Substitutions in an antibody Fv against a Burkholderiales STAS domain-containing protein

The target is a STAS domain-containing protein from Burkholderiales, or possibly one domain of it: MVLQDQELNLRNAVSVSEAGLRAIHAGDDIIDMTALESVDSSAVAVMLAWQRRAQATNRKLRFVGVSSSLFSLISLYGLTDFFHLSASIQAERH

The starting Fv, numbered sequentially along each chain, is: VH: QITLKESGPTLVKPTQTLTLTCTFSGFSLDTGLYVASWIRQPPGKALEWLALIIDDDIKRNNPSLKSRLTVTKDTSKNQVVLTMTNMDPVDTATYYCARAHKEPTFIYWGQGTLVTVSS VL: DIQMTQSPSSLSTSVGDRVTITCRASQGIYNLLAWYQQKPGKAPKLLIYEASKLQSGVASRFSGSGSGTDFTFTISSLQPEDVATYFCQQLYTTPFTFGQGTKLEIK

The two are predicted to dock like this:
């Protein structure tokens, strides 16, 4: 699934979460977050919901295009080993 | 305004169990994801990170202290609790609780409580 | 565990001088480094996060730079109220280790 939203916060977290859950149910195992420019702790909560759904159905979920600011939040929460993140997760894509 | 306050004993005998409570004001522990952490500082020495808690099932402890540490939360009281077993004089320190907000770092700190471990 | 080596351990300089403190991580931590100021008897105060981002309400004379393993904290023009101990902390992986601190004094 390629996430089209440029921001992920309390205002759209439910809508974004439901879209990802549908994609995972349909067999998608990659979440591309490259379009995200603005995130808060809601983004980590959404990622947790997706990861838990994938684990409950014995699916391995990969997250690609995670921004440096989102990675900082994930790291602060001690969750870097909970998600399968891209090896190149910061501005190295350019 | 968010504030944190540590409470518990200031004097503990060697081998006893220390229990410290961090009470949050101006923020509820039952809303969304939050990170609460315990950090200590021996007099005149470096800060040492002890533990963090997000949910009842997401906890990280400093491996140098392994099974001596337990961190729990009580959302009905807006409290995070640190338990540290088998206290020793080298554990004498000021103990802080700290919390992250929006920024990916510990912005809110309690005032700290000095815990002395001696006979 | 990631070890944080901070230099110098102490520094004595004059009001108006540029102050530079360095922090080296034992392995790569990206930009996941914070700088704190601590005055005697008080809790640490966050100054800089993500190596270079100034925390809201912090004076613009404080700055940070670096990535990977080598990080620098700078006070462009030392003020009397800046007398304190300064610490770095890595936030890449638990345990979130601190540097040993730099005690800053005025001559």
């Amino acid at each position: 699934m390629v996430l089209q939203d440029q921001e992920l916060n309390l205002r759209n977290a439910v809508s974004v979460s439901e879209a990802g859950l549908r994609a995972i149910h349909a067999g998608d195992d990659i979440i591309d977050m490259t379009a995200l420019e603005s995130v808060d702790s809601s983004a980590v909560a959404v990622m947790l919901a997706w990861q838990r759904r994938a684990q409950a159905t014995n699916r391995k979920l990969r997250f690609v295009g995670v921004s440096s600011s989102l990675f900082s939040l994930i790291s602060l929460y001690g969750l870097t080993d909970f998600f399968h993140l891209s090896a190149s997760i910061q501005a190295e894509r350019h | 305004q968010i504030t944190l306050k540590e409470s518990g004993p200031t004097l503990v005998k060697p081998t006893q169990t220390l229990t410290l409570t961090c009470t949050f004001s101006g923020f509820s522990l039952d809303t969304g994801l939050y990170v609460a952490s315990w950090i200590r500082q021996p007099p005149g020495k470096a800060l040492e990170w002890l533990a963090l808690i997000i949910d009842d099932d997401i906890k990280r402890n400093n491996p140098s202290l392994k099974s001596r540490l337990t961190v729990t939360k009580d959302t009905s009281k807006n409290q995070v609790v640190l338990t540290m077993t088998n206290m020793d004089p080298v554990d004498t320190a000021t103990y802080y609780c700290a919390r992250a907000h929006k920024e990916p770092t510990f912005i809110y700190w309690g005032q700290g409580t000095l815990v002395t471990v001696s006979s | 565990d990631i070890q944080m080596t901070q230099s110098p351990s102490s520094l004595s300089t004059s009001v108006g001088d540029r102050v530079t403190i360095t922090c080296r991580a034992s392995q790569g931590i990206y930009n996941l480094l914070a700088w704190y100021q601590q005055k005697p008897g008080k809790a640490p105060k966050l100054l800089i996060y993500e190596a270079s981002k100034l925390q809201s309400g912090v004076a613009s004379r404080f700055s940070g730079s670096g990535s990977g393993t080598d990080f620098t904290f700078t006070i462009s023009s030392l003020q009397p109220e800046d007398v304190a101990t300064y610490f770095c902390q890595q936030l890449y992986t638990t345990p979130f280790t601190f540097g040993q601190g730099t005690k800053l004094e005025i001559k």

Every structure and every effect on binding described here is predicted by computation, and none is measured.

Heavy p.Thr31Ser leaves computed binding about level with the starting Fv, which remains the working design. The substitution removes a methyl group in CDR-H1 and keeps the hydroxyl. Neither version can be placed reliably on the target, so there are no contacts to compare.

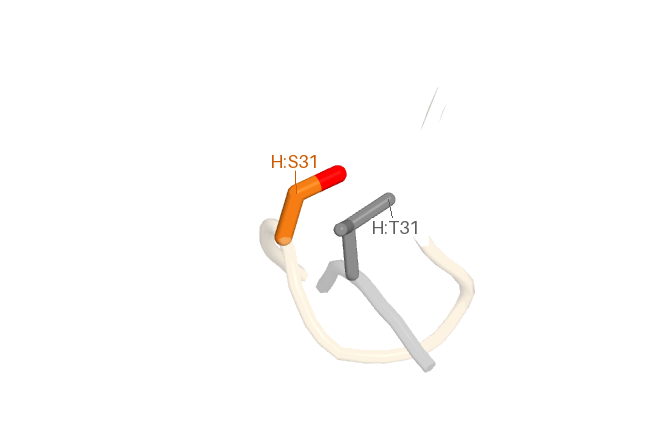
Heavy p.Thr31Ser, with the old side chain gray and the new one orange; target residues, blue in close-ups, are too distant to appear here. Here and below, any dashes link polar atoms that lie close in one sampled model; the discussion ignores those that don't recur across predictions.

Heavy p.Leu33Pro underperforms in silico and is not kept. Proline restricts the backbone and removes its amide hydrogen, which may suit CDR-H1 poorly. This inference rests on general chemistry, since the position on the target is uncertain with either residue.

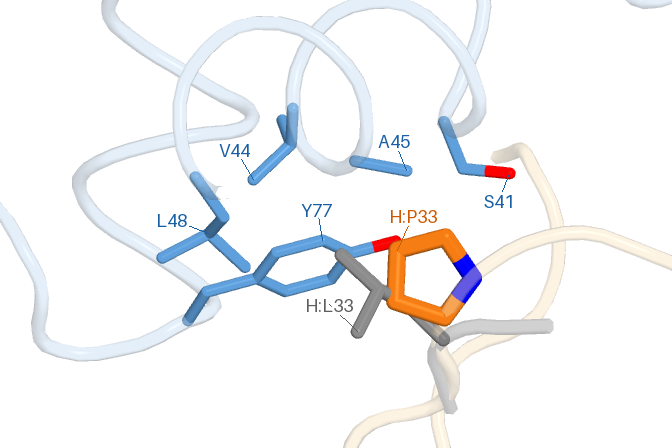
Heavy p.Leu33Pro with target Ser41, Val44, Ala45, Leu48 and Tyr77.

With heavy p.Phe106Met, predicted binding is stronger, and this becomes the working design. The Fv now takes up a credible position on the target, with the CDR-H3 methionine just grazing target Leu76. So light a contact hardly explains the gain. Exchanging a rigid ring for a flexible chain may instead help the surrounding loops settle against the target.

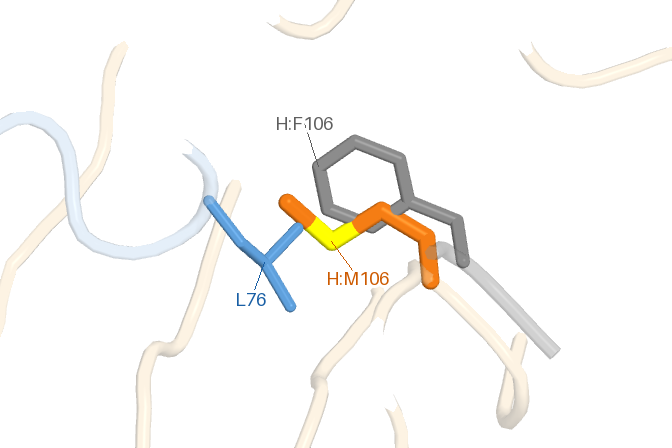
Heavy p.Phe106Met with target Leu76.

The predicted effect of light p.Phe96Leu is strongly negative, and phenylalanine stays. In the working design this CDR-L3 ring rests against target Leu76, whereas with leucine the complex has no dependable arrangement. Both side chains are nonpolar, which suggests that the site needs the size or flat face of the ring as well as its hydrophobicity.

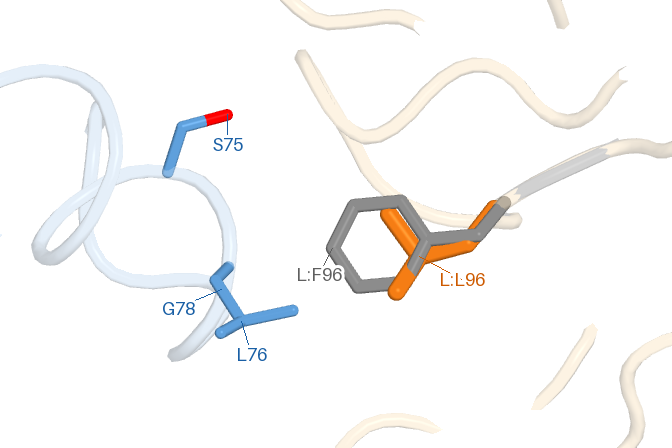
Light p.Phe96Leu, overlaid on the earlier design's pose, with target Ser75, Leu76 and Gly78.

Heavy p.Leu33His makes little difference to predicted binding and is not adopted. Leucine lies against target Val44, Ala45, Leu48 and Tyr77, and its backbone hydrogen-bonds to that tyrosine. Histidine keeps the bond and adds another from its backbone to target Ser41, but retains packing only with Ala45. Elsewhere, heavy Pro104 meets target Leu73. The added contacts may roughly offset the lost packing.

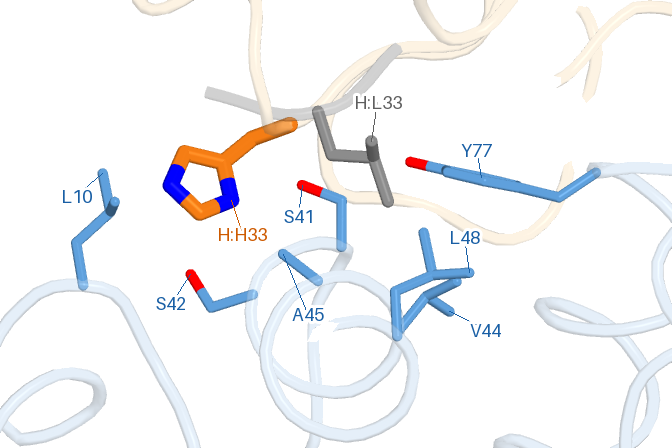
Heavy p.Leu33His with target residues including Ser41, Val44, Ala45, Leu48 and Tyr77.

Computed binding is also essentially unchanged by heavy p.Val35Phe, so valine remains. This CDR-H1 valine contacts target Tyr77, and the larger ring reaches target Leu76 as well. Heavy Pro104 gains contact with target Leu73, but light Leu91 loses contact with target Leu76. The ring thus appears to redistribute packing without a net benefit.

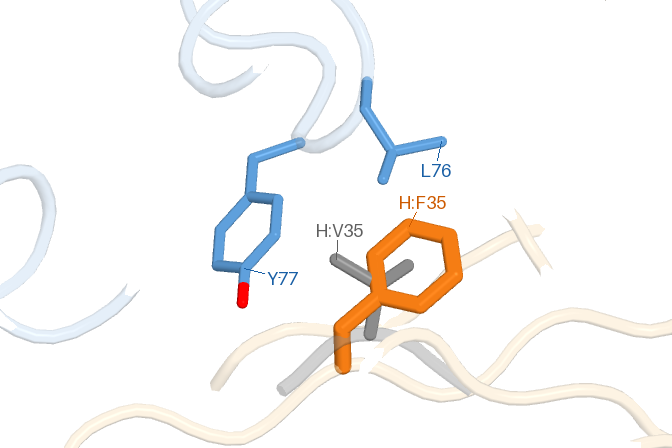
Heavy p.Val35Phe with target Leu76 and Tyr77.

Heavy p.Leu52Glu underperforms by a wide margin in silico and is discarded. The CDR-H2 leucine only brushes target Leu76, Tyr77 and Gly78, yet with glutamate the Fv can no longer be placed with confidence. A plausible cause is the cost of stripping water from a carboxylate beside this uncharged stretch of the target.

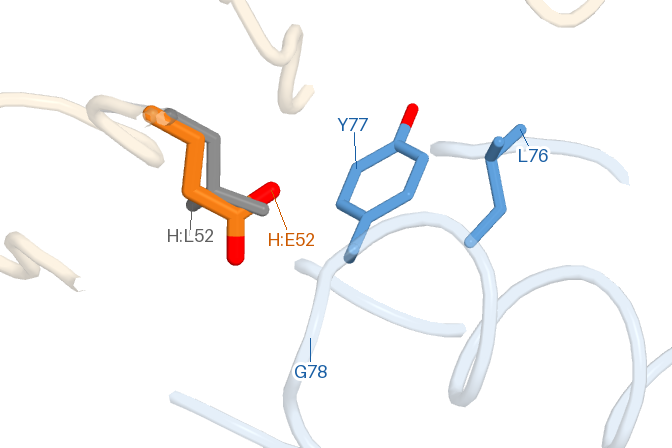
Heavy p.Leu52Glu, overlaid on the earlier design's pose, with target Leu76, Tyr77 and Gly78.

With heavy p.Ala100Val, computed binding goes up, and the substitution joins heavy Met106 in the working design. This CDR-H3 position sits against target Leu76 both before and after. Because the partner is unchanged, the likely benefit is a closer fit, with valine's added methyl groups filling space beside the target leucine.

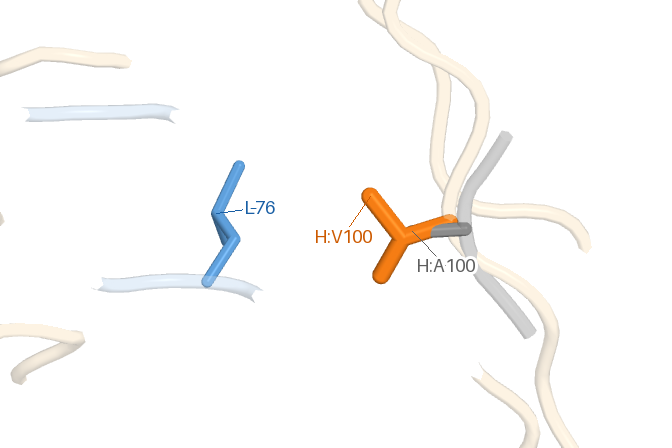
Heavy p.Ala100Val with target Leu76.

Heavy p.Lys102Leu weakens predicted binding and is set aside. Lysine, in CDR-H3, makes only glancing contact with target Asp40 and Ser41, while leucine lies against target Ser41, Leu73 and Tyr77. The contacts do not explain the loss, since the more extensively packed design fares worse. The position may prefer a polar side chain near target Asp40 and Ser41.

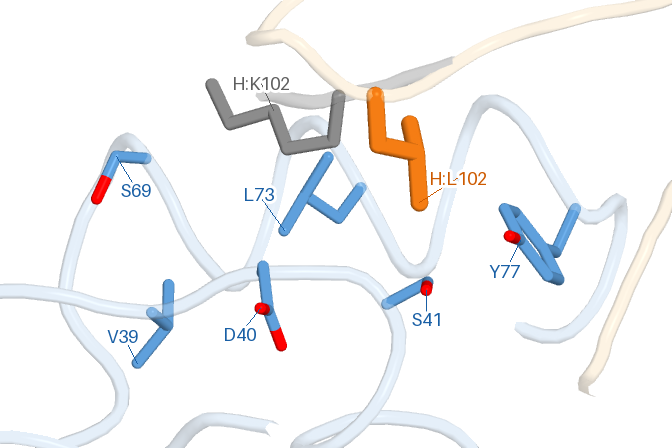
Heavy p.Lys102Leu with target residues including Asp40, Ser41, Leu73 and Tyr77.

With light p.Phe96Thr, computed binding goes down sharply, and the working design stands. The ring that meets target Leu76 gives way to a small, polar, branched side chain, and the modelled complex loses its defined arrangement. As with leucine here, the inference is that threonine cannot supply the ring's packing surface.

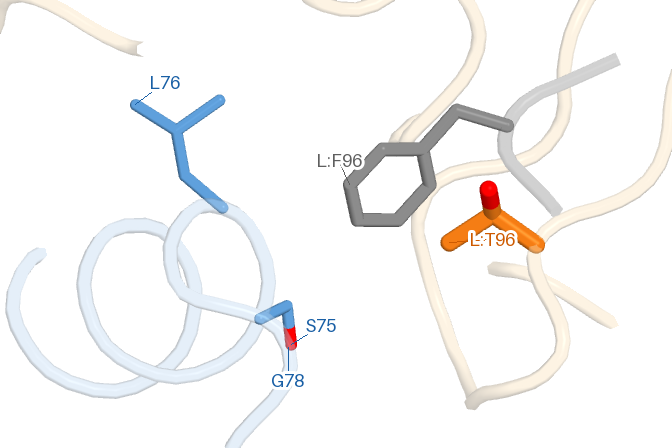
Light p.Phe96Thr with target Ser75, Leu76 and Gly78.

The predicted effect of heavy p.Lys102Asp is about neutral, and lysine is retained. Where lysine skims target Asp40 and Ser41, aspartate presses against both and hydrogen-bonds to the serine's backbone and side chain. It also brings its negative charge close to that of target Asp40, so the new bonds may be cancelled by repulsion. Positive charge does not appear essential at this position.

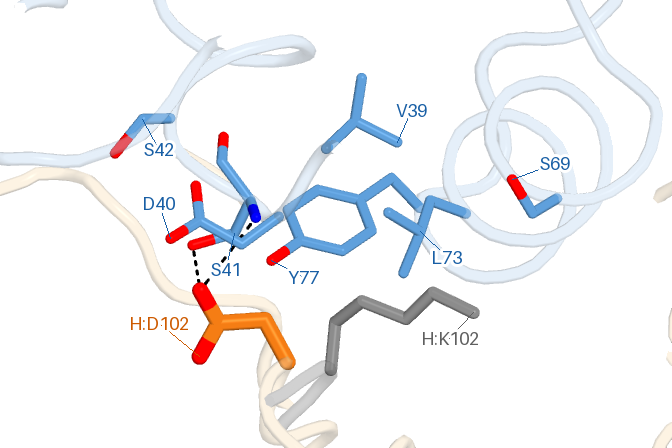
Heavy p.Lys102Asp with target residues including Val39, Asp40, Ser41 and Ser42.

Light p.Leu91Tyr far outperforms the working design in silico and is carried forward with heavy Val100 and Met106. Leucine at this CDR-L3 position contacts only target Leu76. Tyrosine keeps that contact, extends along the target helix to Ser72 and Ser75, and hydrogen-bonds to Ser72. The backbone of heavy Val100 also gains a hydrogen bond to target Tyr77. A ring tipped with a hydroxyl seems well matched to a helix face that presents leucine beside serines.

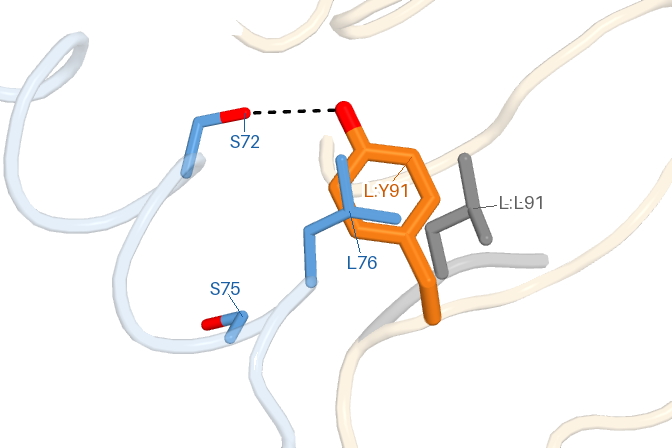
Light p.Leu91Tyr with target Ser72, Ser75 and Leu76.

Heavy p.Val35Trp has a negative predicted effect and is not kept. Tryptophan contacts target Tyr77 as valine does, and heavy Lys102 and Ile107 newly reach target Leu10 and Leu76, respectively. However, heavy Leu33 loses its backbone hydrogen bonds to target Ser41 and Tyr77, and heavy Ile54 parts from that tyrosine. The bulky indole probably displaces neighbors whose contacts are worth more than those gained.

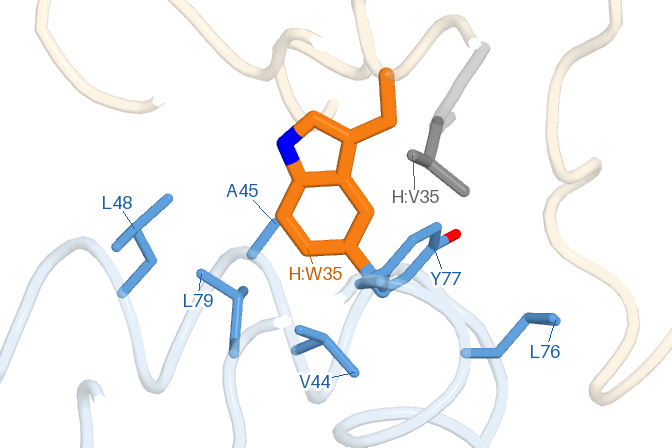
Heavy p.Val35Trp with target residues including Leu48, Leu76, Tyr77 and Leu79.

For light p.Phe96Gln, predicted binding is weaker, and phenylalanine again stays. Glutamine replaces the packing against target Leu76 with a hydrogen bond to its backbone. Heavy Leu52 gains contact with target Tyr77, and heavy Asp57 forms a salt bridge with target Arg52. Meanwhile, the heavy Leu33 backbone loses its bonds to target Ser41 and Tyr77, and heavy Ile58 leaves target Leu48. These distant changes suggest that the ring helps orient the whole Fv.

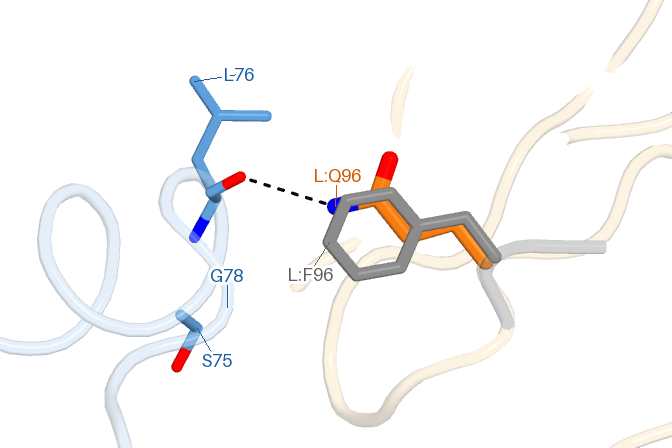
Light p.Phe96Gln with target Ser75, Leu76 and Gly78.

Heavy p.Val35Ile lowers computed binding and is dropped. Contact with target Tyr77 persists and heavy Asp57 pairs with target Arg52, but the backbone of heavy Val100 loses its hydrogen bond to the target tyrosine. Size alone is an unlikely explanation, because phenylalanine is tolerated here, albeit in an earlier working design. Isoleucine and tryptophan both disturb hydrogen bonding to target Tyr77, which may be their shared cost.

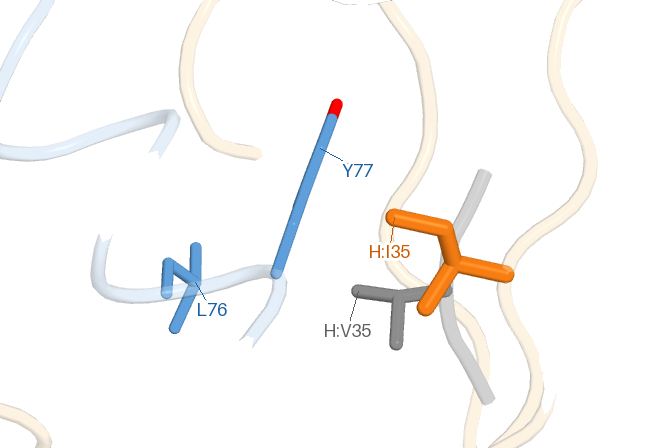
Heavy p.Val35Ile with target Leu76 and Tyr77.

With heavy p.Ile54Glu, predicted binding is much weaker, and isoleucine is kept. This CDR-H2 side chain nestles against target Tyr77 and Leu79, while the glutamate design yields no trustworthy placement. The substitution probably both removes nonpolar packing and forces a charge against a hydrophobic surface, echoing the result at heavy position 52.

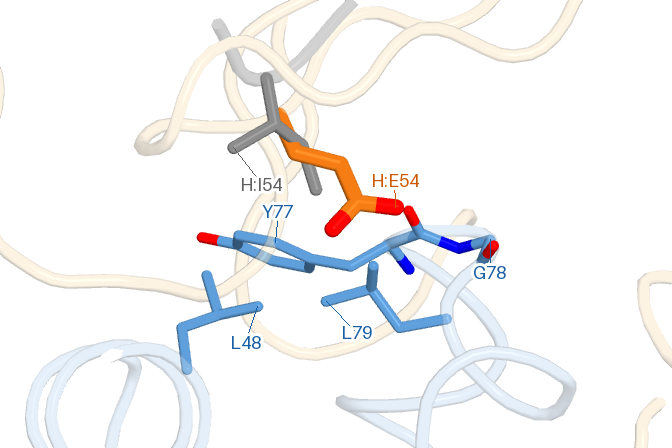
Heavy p.Ile54Glu, overlaid on the earlier design's pose, with target Leu48, Tyr77, Gly78 and Leu79.

Heavy p.Leu33Phe performs on a par with the working design in silico and does not replace it. Leucine here contacts target Val44, Ala45 and Tyr77, with hydrogen bonds from its backbone to target Ser41 and Tyr77. Phenylalanine widens the packing to include target Ser41 and Leu48 but gives up those bonds. This looks like the reverse of the histidine trade, with a similarly even balance.

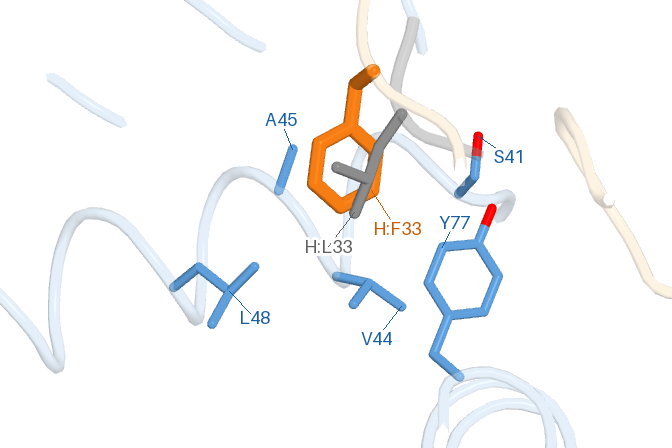
Heavy p.Leu33Phe with target Ser41, Val44, Ala45, Leu48 and Tyr77.

Heavy p.Arg60Tyr has a large negative predicted effect and is rejected. The CDR-H2 arginine hydrogen-bonds to the backbone of target Gly78, whereas tyrosine finds no lasting partner on the target. Heavy Leu33 also loses its backbone bonds to target Ser41 and Tyr77, and heavy Val100 separates from target Leu76. New contacts fail to compensate: a salt bridge from heavy Asp57 to target Arg52, a backbone hydrogen bond from heavy Lys102 to target Ser41, and packing of heavy Pro104 against target Asp40. Arginine's long reach may anchor the Fv to the target loop.

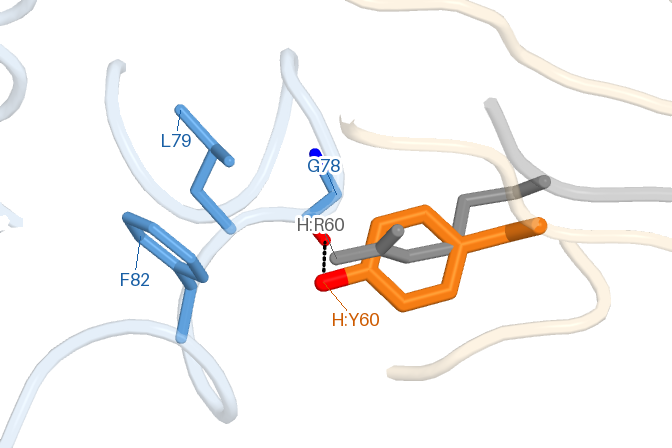
Heavy p.Arg60Tyr with target Gly78, Leu79 and Phe82.

The best design overall is heavy p.Ala100Val + heavy p.Phe106Met + light p.Leu91Tyr. Its predicted binding is far stronger than that of the starting Fv, and its interface is modelled with moderate confidence. Its sequence is: VH: QITLKESGPTLVKPTQTLTLTCTFSGFSLDTGLYVASWIRQPPGKALEWLALIIDDDIKRNNPSLKSRLTVTKDTSKNQVVLTMTNMDPVDTATYYCARVHKEPTMIYWGQGTLVTVSS VL: DIQMTQSPSSLSTSVGDRVTITCRASQGIYNLLAWYQQKPGKAPKLLIYEASKLQSGVASRFSGSGSGTDFTFTISSLQPEDVATYFCQQYYTTPFTFGQGTKLEIK

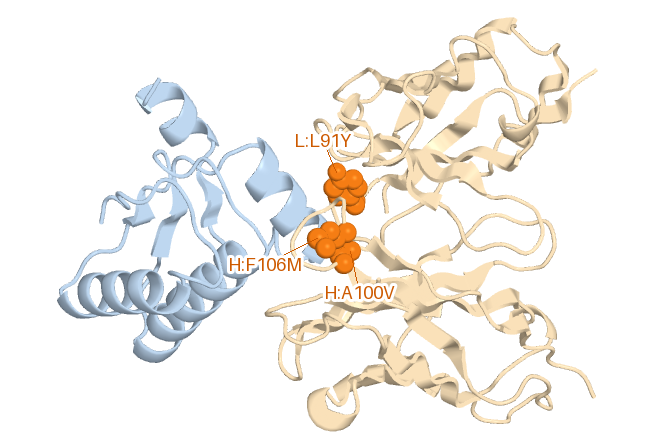
The whole final complex, with the target pale blue, the Fv pale orange and the side chains that differ from the start as orange spheres.

The predictions favor a binder that surrounds target Leu76 and Tyr77 with closely fitting nonpolar side chains and adds hydrogen bonds around them. On the light chain, this means phenylalanine at 96 against target Leu76 and tyrosine at 91, which also bonds to target Ser72. On the heavy chain, it means valine at 100, a residue such as valine at 35 that leaves nearby hydrogen bonds intact, hydrophobic residues at 52 and 54, and arginine at 60 to reach the backbone of target Gly78. Methionine is favored over phenylalanine at heavy 106 despite little direct contact. Heavy 33 accepts leucine, histidine or phenylalanine, and heavy 102 accepts lysine or aspartate.

Other modelled contacts are untested by substitution. Heavy Asp55 forms a salt bridge with target Arg52, heavy Ile58 lies against target Leu48, Leu79 and Phe82, and heavy Pro104 meets target Leu73 and Leu76. Light Leu32 covers target Phe71, Ser72 and Ser75, and light Glu50 hydrogen-bonds to target Ser72.

The predictions disfavor glutamate at heavy 52 or 54, smaller nonaromatic residues at light 96, and, on the heavy chain, proline at 33, tryptophan or isoleucine at 35, tyrosine at 60 and leucine at 102. Added contacts alone do not ensure stronger computed binding, and the substitutions favored at this interface preserve the existing packing and hydrogen bonds around target Leu76 and Tyr77.